Substitutions in a nanobody directed at molybdopterin-guanine dinucleotide biosynthesis protein B

The target is bacterial molybdopterin-guanine dinucleotide biosynthesis protein B: MIKEARVIPVITIVGWSGSGKTTLLEKLIPELGRRGYRVATVKHHGGGFEMDREGKDTWRHRKAGAVCTVLSSPEQLALVRDMDHDASLDEIRLGFVHDADIILAEGFKSERMPKIEVFRGSPGMEPIFAASDELVAMVSDRPCETTAPCLGLDDIADLADLIESRFLAE

The starting nanobody, numbered sequentially along its chain, is: QVQLQESGGGLVQPGGSLRLSCAASGSTKKIKEYGWYRQPPGKQREWVATILENGKKFYADSVKGRFAISRDNAKNTVYLQMNDLKPEDTAVYYCNAYHPFEASWGQGTQVTVSS

This is the structural model for those sequences.
Amino acid sequence: MIKEARVIPVITIVGWSGSGKTTLLEKLIPELGRRGYRVATVKHHGGGFEMDREGKDTWRHRKAGAVCTVLSSPEQLALVRDMDHDASLDEIRLGFVHDADIILAEGFKSERMPKIEVFRGSPGMEPIFAASDELVAMVSDRPCETTAPCLGLDDIADLADLIESRFLAE
Amino acid sequence: QVQLQESGGGLVQPGGSLRLSCAASGSTKKIKEYGWYRQPPGKQREWVATILENGKKFYADSVKGRFAISRDNAKNTVYLQMNDLKPEDTAVYYCNAYHPFEASWGQGTQVTVSS
């Protein structure tokens, strides 16, 4: 349990569909881990989802009407729970994420949170948050005029340096 | 708790140079990053350059090769050397400083590049 009012920092990873948000996360997570930080992730999905495999015992429990299922092992725990509302990032950060140094949230672009935007240039497309005060960095395959540092798609160490400097250094 | 004061702006002809300074005071030992930003007339504020505690430097493409950011930790001061200035560089220039969970901004200094 966190003592005091200190909360785990959250940065949202945002951008157009197909821009490479998940690809960026796949590179950034191990880089922060290599530096000794414990990373948690959150992803918003606007519709229903199924994380459990069809036919597994817990899937069958849920199909039978269980409002919460827990699969526990010596090394892992998975929980699927019905919600009566769409949880905010703050609710998730404070109530469901523990033992992490940072949360990287894929999506949640309407939340007022620090943001990293991933942008791949396409005809007629512009970055969504280039003028936002919440932008921590733009990660792009091309130069962008933005309110925040602009880094290349493979500048993962530089991005992690920036994140560490702003959110993790103490 | 950190105060920032910019200086060094002014009127300069195209092709000229200026050196901006930003002095930090207050709780300066925890500053991890300095940045320079600018707001051109009628436009949004845009990022110009960043220098991290470890000396790593980043530049916007529009200023690469012309501007150089540096810091003097003994004086708690960050600099922006601006060379080969163009009319497009006309803006109010702001420095900022990041301490974990906190950013501080200066009041800005005007740079005008005009023939």
């Amino acid at each position: 349990m966190i003592k005091e009012a200190r909360v785990i920092p959250v940065i949202t990873i945002v951008g157009w569909s197909g821009s490479g948000k998940t690809t960026l996360l796949e590179k950034l997570i191990p880089e922060l881990g290599r530096r000794g930080y414990r990373v948690a992730t959150v992803k918003h999905h606007g519709g229903g989802f199924e994380m459990d495999r069809e036919g597994k015992d817990t899937w069958r429990h849920r199909k039978a009407g269980a409002v919460c299922t827990v699969l526990s092992s010596p090394e892992q725990l998975a929980l699927v729970r019905d919600m009566d509302h769409d949880a905010s990032l703050d609710e998730i950060r404070l109530g469901f994420v523990h033992d992490a140094d940072i949360i990287l949230a894929e999506g949640f672009k309407s939340e007022r949170m620090p943001k990293i935007e991933v942008f791949r240039g396409s005809p007629g497309m512009e970055p969504i948050f280039a003028a936002s005060d919440e932008l921590v960095a733009m990660v792009s395959d091309r130069p962008c005029e933005t309110t925040a540092p602009c880094l290349g798609l493979d500048d993962i160490a530089d991005l992690a340096d920036l994140i560490e400097s702003r959110f993790l250094a103490e | 708790q950190v105060q920032l004061q910019e200086s060094g702006g002014g009127l300069v002809q195209p092709g000229g140079s200026l050196r901006l300074s930003c002095a930090a005071s207050g709780s300066t030992k925890k500053i991890k990053e300095y940045g320079w930003y600018r707001q051109p007339p009628g436009k949004q504020r845009e990022w110009v350059a960043t220098i991290l505690e470890n000396g790593k430097k980043f530049y916007a493409d529009s200023v690469k090769g012309r501007f150089a950011i540096s810091r003097d930790n003994a004086k708690n001061t960050v600099y922006l050397q601006m060379n080969d200035l163009k009319p497009e560089d006309t803006a109010v220039y702001y420095c900022n400083a990041y301490h974990p969970f906190e950013a501080s901004w200066g009041q800005g200094t005007q740079v005008t590049v005009s023939s």

Every structure and every effect on binding described here is a computational prediction rather than a measurement.

The first trial makes the substitution E33D in CDR1, and the variant is predicted to bind better than the starting design. Aspartate keeps the salt bridge to target R166 with a side chain one methylene shorter. The nanobody shifts, loosening K32 from target S165 and A169, while its framework Y37 gains a hydrogen bond to the backbone of target T147. The shorter reach may seat it more favorably. This variant becomes the reference, the best design so far, on which new substitutions are made and judged.

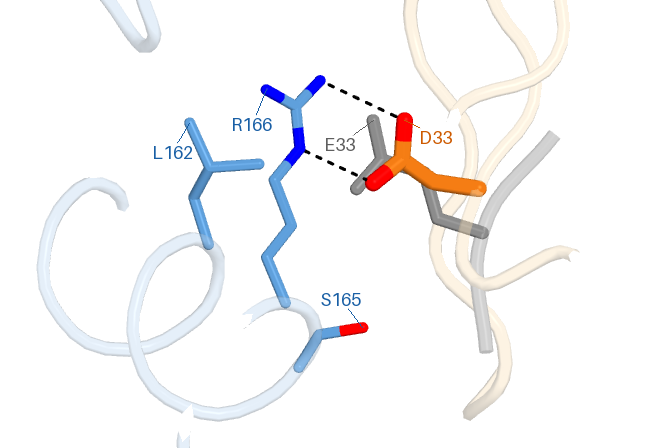
E33D beside target L162, S165 and R166, with the old side chain gray, the new one orange and the target residues blue. Throughout, dashed lines are the polar contacts of just the one model drawn; the description keeps to bonds found in a majority of the models.

Trial 2 combines K32W in CDR1 with K56Y and F58Y in CDR2 and is predicted to bind far worse. In the reference, K32 grazes the target's C-terminal end, K56 forms a salt bridge with target D161, and F58 rests against target D158. The variant cannot be placed reliably, so the lost charge pair is only a plausible cause.

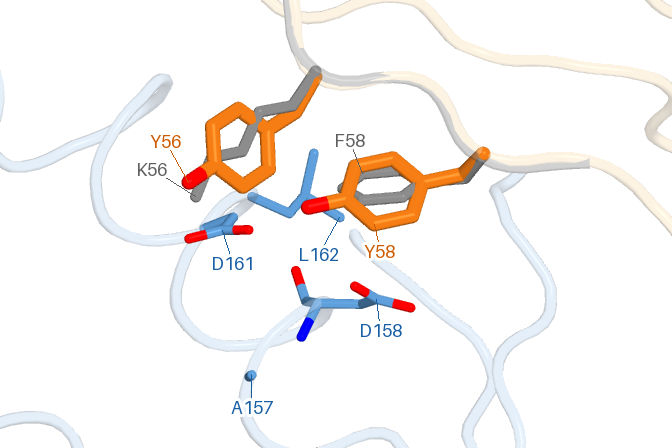
F58Y and K56Y, overlaid on the reference pose, near target A157, D158 and D161.

In trial 3, F58R joins the CDR3 substitutions Y98G and F101K, and predicted binding is far worse. Three aromatic rings disappear, which lay against target D158, against R166 and lightly against F167, respectively. No dependable complex emerges, suggesting that a positive charge offered to target D158 cannot make up for them.

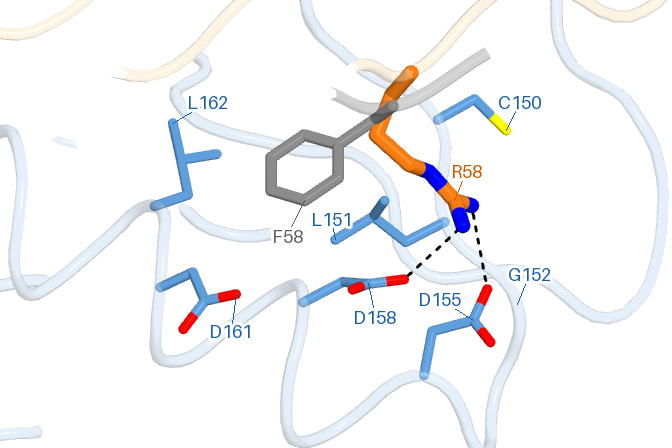
F58R among target L151, D155, D158 and D161.

Trial 4 alters CDR2 with L52F, E53D and K56H, giving a design predicted to bind much worse. The reference sets L52 against helical target residues D161, L162 and S165, with E53 just reaching S165. The new contacts are uncertain, but a mostly neutral histidine would poorly replace the lysine paired with target D161.

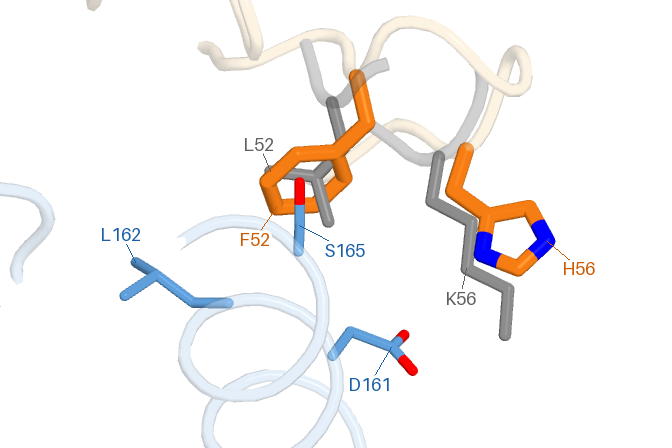
L52F and K56H beside target D161, L162 and S165.

With K56L, F58S and Y98L, the nanobody of trial 5 is predicted to bind far worse. It gives up the charge facing target D161 and the rings covering target D158 and R166. Its position is unresolved, and any of these losses could be responsible.

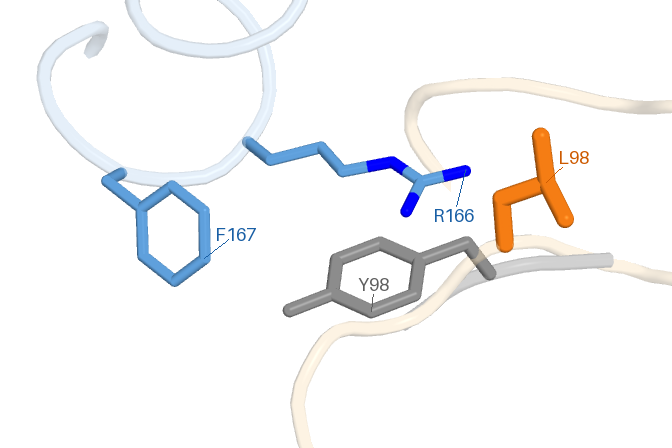
Y98L, superimposed on the reference pose, near target R166 and F167.

Trial 6 introduces D33N, E53L and F101W, and the prediction is for much worse binding. Nanobody E53 and F101 made only marginal contacts, whereas D33 paired with target R166. Neutralizing that aspartate is thus the likeliest cause, although there is no trustworthy complex to inspect.

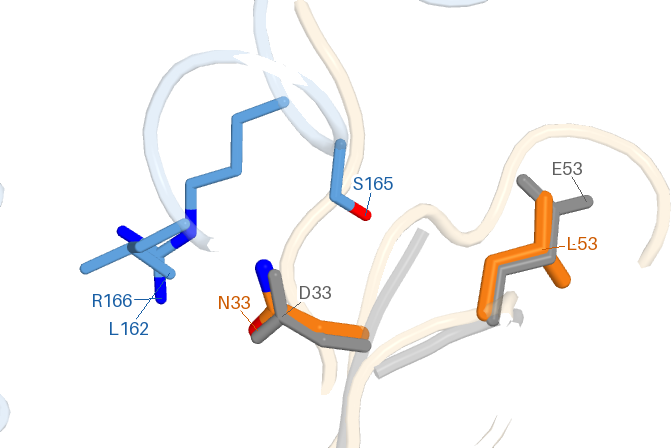
D33N and E53L, overlaid on the reference pose, with target L162, S165 and R166.

The combination of L52V, F58K and Y98F in trial 7 is predicted to bind far worse. Valine has less reach toward the target helix, lysine replaces the flat surface against target D158, and phenylalanine removes the hydroxyl from the ring beside target R166. Their effects cannot be separated, and the binding mode is uncertain.

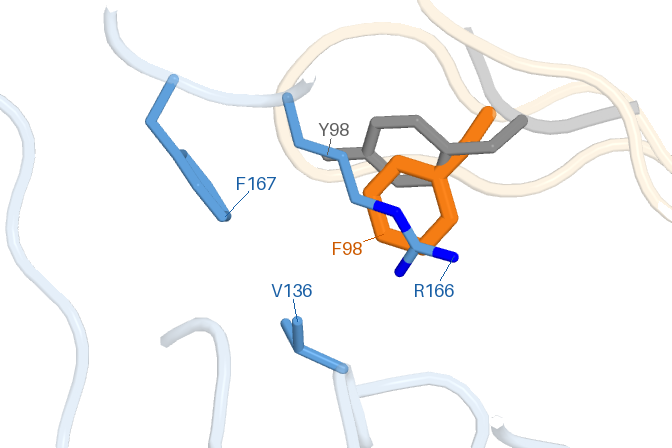
Y98F near target V136, R166 and F167.

Trial 8 changes the same positions through L52M, F58G and Y98R, and it too is predicted to bind far worse. No reliable arrangement is found. Glycine leaves no side chain to meet target D158, and the new arginine may be repelled by target R166.

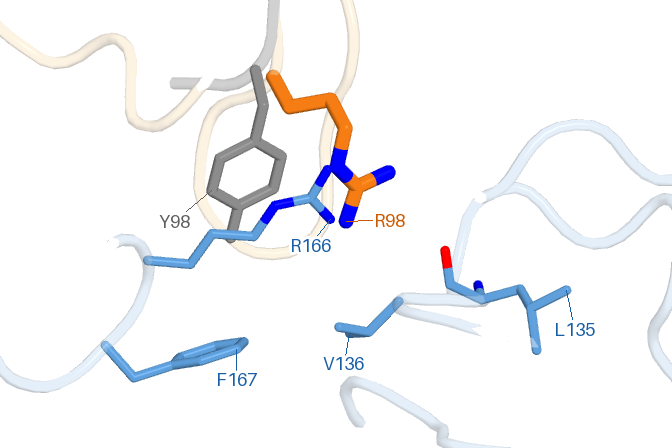
Y98R, placed on the reference pose, near target V136, R166 and F167.

Trial 9 brings together F58L, Y98W and P100V, and the result is predicted to bind better. Leucine preserves the contact with target D158 and tryptophan the one with target R166, while CDR3 position 100 has no persistent contact before or after. The broader indole may suit the arginine's flat guanidinium group, or removing proline may relax the loop, but the contacts do not single out a cause. All three substitutions pass into the reference.

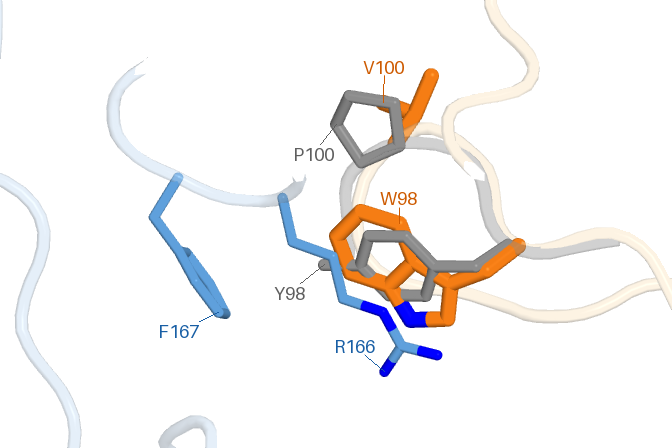
Y98W and P100V with target R166 and F167.

In trial 10, K32R, L52N and F101R yield a variant predicted to bind far worse than this new reference. R32 settles against target S165, and R101 keeps the contact with target F167 while adding P9 and a backbone hydrogen bond to R166. However, N52 only skims target D161 and S165 and loses L162, and the nanobody moves, breaking the hydrogen bond from its Y37 to target T147. The lost nonpolar packing may outweigh the additions.

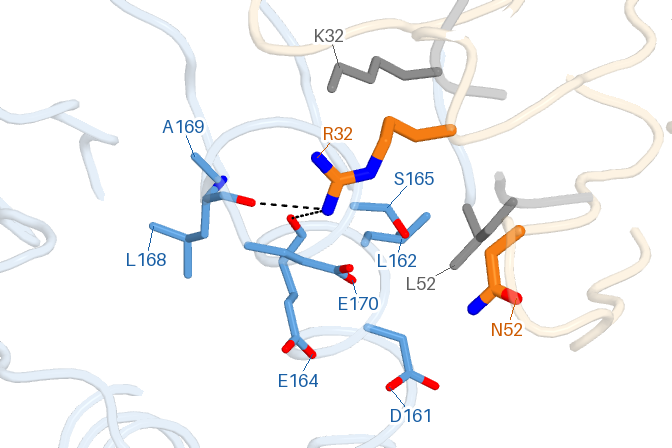
K32R and L52N near target D161, L162, S165 and A169.

Trial 11, comprising K32L, L52R and W98E, is predicted to bind much worse. Charged side chains replace both the leucine on the target helix and the indole on target R166, and no credible complex results. Glutamate could in principle pair with that arginine, but apparently does not rescue the combination.

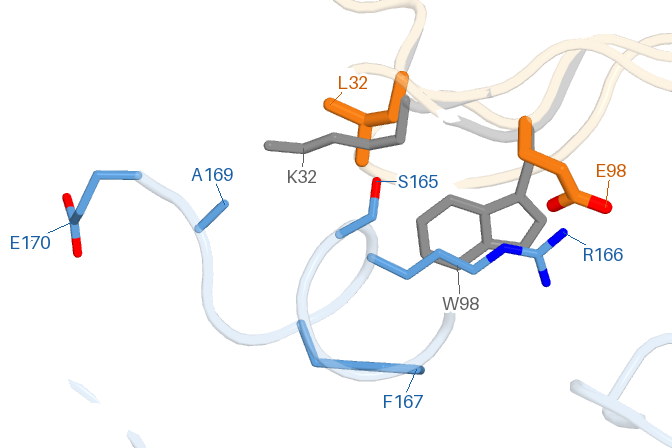
W98E and K32L, overlaid on the reference pose, near target S165, R166 and F167.

Trial 12 makes the single reversion D33E, which is predicted to bind far worse. The salt bridge to target R166 survives, but nanobody Y37 loses its hydrogen bond and packing at target T147 and A148, and gains elsewhere do not compensate. Together with the first trial, this isolates a preference for the shorter acid: length matters even when the charge pair is unchanged.

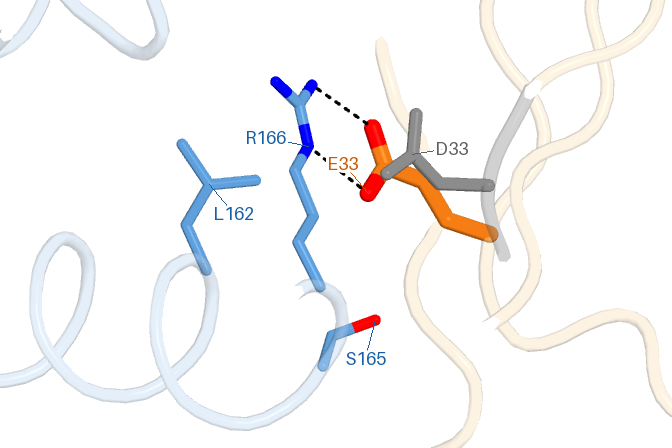
D33E beside target L162, S165 and R166.

For K32R, N54S and W98Y in trial 13, predicted binding is far worse. R32 gains a hydrogen bond to the backbone of target R166, Y98 still lies against that arginine, and CDR2 position 54 has no lasting contact in either form. The contacts do not explain the drop, though it is consistent with a preference for the larger ring at nanobody position 98.

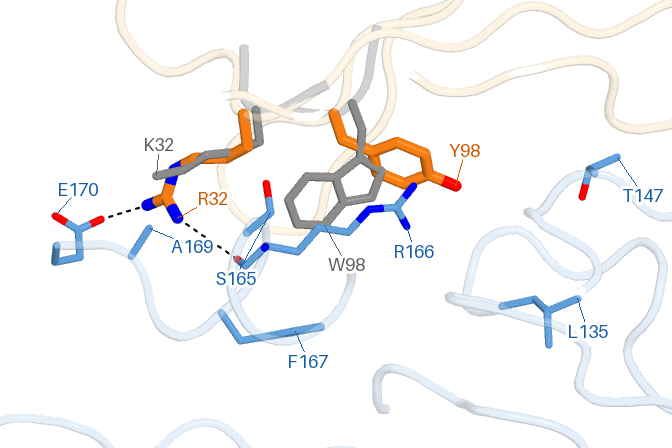
K32R and W98Y with target S165, R166, F167 and A169.

Trial 14 applies K32R, T50S and F101M and is predicted to bind worse. R32 hydrogen bonds to the backbone of target A169, M101 meets target P9 as well as F167, and S50 in CDR2, like the threonine before it, only brushes target P149. Nanobody Y37 loses its hydrogen bond, but the mixed gains and losses offer no clear cause.

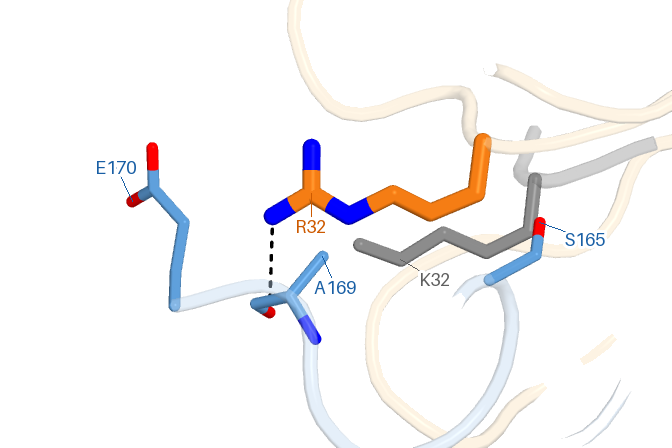
K32R near target S165, A169 and E170.

The variant of trial 15 carries K32T, D33W and L52G and is predicted to bind much worse. A bulky neutral ring replaces the acid paired with target R166, and glycine removes the side chain lying on the target helix. Either change could explain why the nanobody has no well-defined placement.

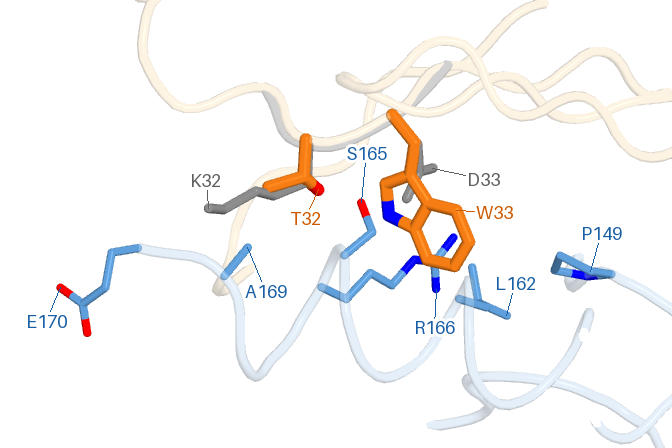
D33W and K32T, superimposed on the reference pose, near target L162, S165 and R166.

In trial 16, K32S, L52M and F101M lead to worse predicted binding. S32 hydrogen bonds to the backbone of target S165, and M101 stays against target F167. M52 retains target D161 and L162 but loses S165, and the nanobody shifts. Flexible methionine may cover the helix less well than leucine, although its effect is not isolated.

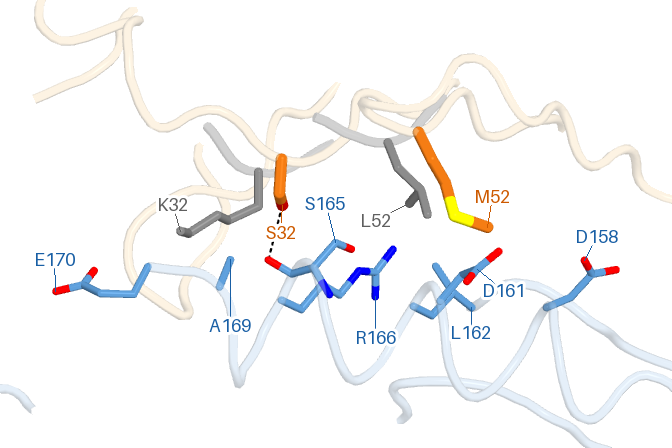
L52M and K32S beside target D161, L162 and S165.

Trial 17 combines K32R, L52F and F101G, and the design is predicted to bind better. Where lysine made only glancing contacts, R32 hydrogen bonds to the backbone of target E164 and L168. F52 covers target D161, L162 and S165, as leucine did, and G101 trades packing against target F167 for a backbone hydrogen bond to target R166, perhaps helped by glycine's flexibility. The nanobody shifts, and its D33 adds a hydrogen bond to target S165. Its Y37 loses the bond to target T147, which therefore seems dispensable. Because K32R and L52F also appear in poorer variants, their value may depend on the accompanying changes. All three substitutions are kept.

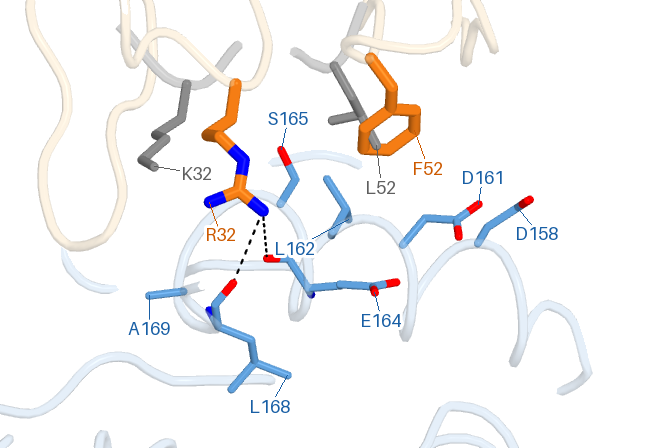
K32R and L52F with target D161, L162, E164, S165 and L168.

This design is the best overall and is predicted to bind far better than the starting nanobody. It carries K32R, E33D, L52F, F58L, Y98W, P100V and F101G, giving the sequence: QVQLQESGGGLVQPGGSLRLSCAASGSTKKIRDYGWYRQPPGKQREWVATIFENGKKLYADSVKGRFAISRDNAKNTVYLQMNDLKPEDTAVYYCNAWHVGEASWGQGTQVTVSS

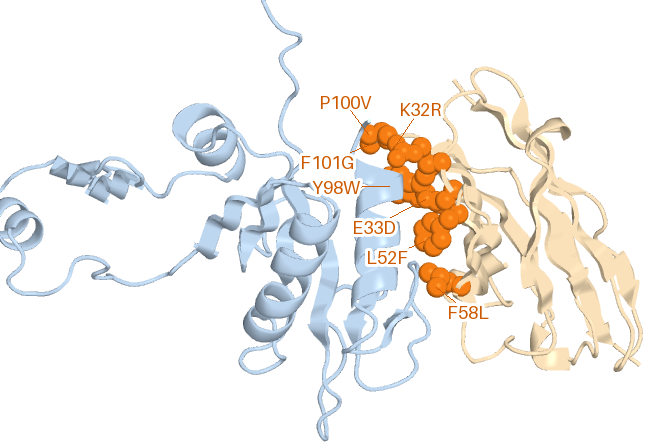
The final complex, with the target pale blue, the nanobody pale orange and the side chains that differ from the start as orange spheres.

The predictions favor a binder organized around the target's C-terminal helix, especially R166. The nanobody meets this arginine with a short acid at position 33, the only preference established by single substitutions, and with a large aromatic ring at 98. Along the helix, the favored designs place leucine or phenylalanine at nanobody positions 52 and 58 and retain K56 opposite target D158 and D161. Arginine at 32 and glycine at 101 can add hydrogen bonds to the target backbone, at least alongside F52. Framework W47, never varied, supplies a further anchor at target T146, A148 and P149.

The predictions argue against lengthening nanobody D33. On the weaker evidence of combined substitutions, they also disfavor neutralizing D33 or K56, putting small, polar or charged residues at 52 or 58, and shrinking or charging the side chain at 98. Extra contacts at the edge of the interface are not enough to ensure better predicted binding.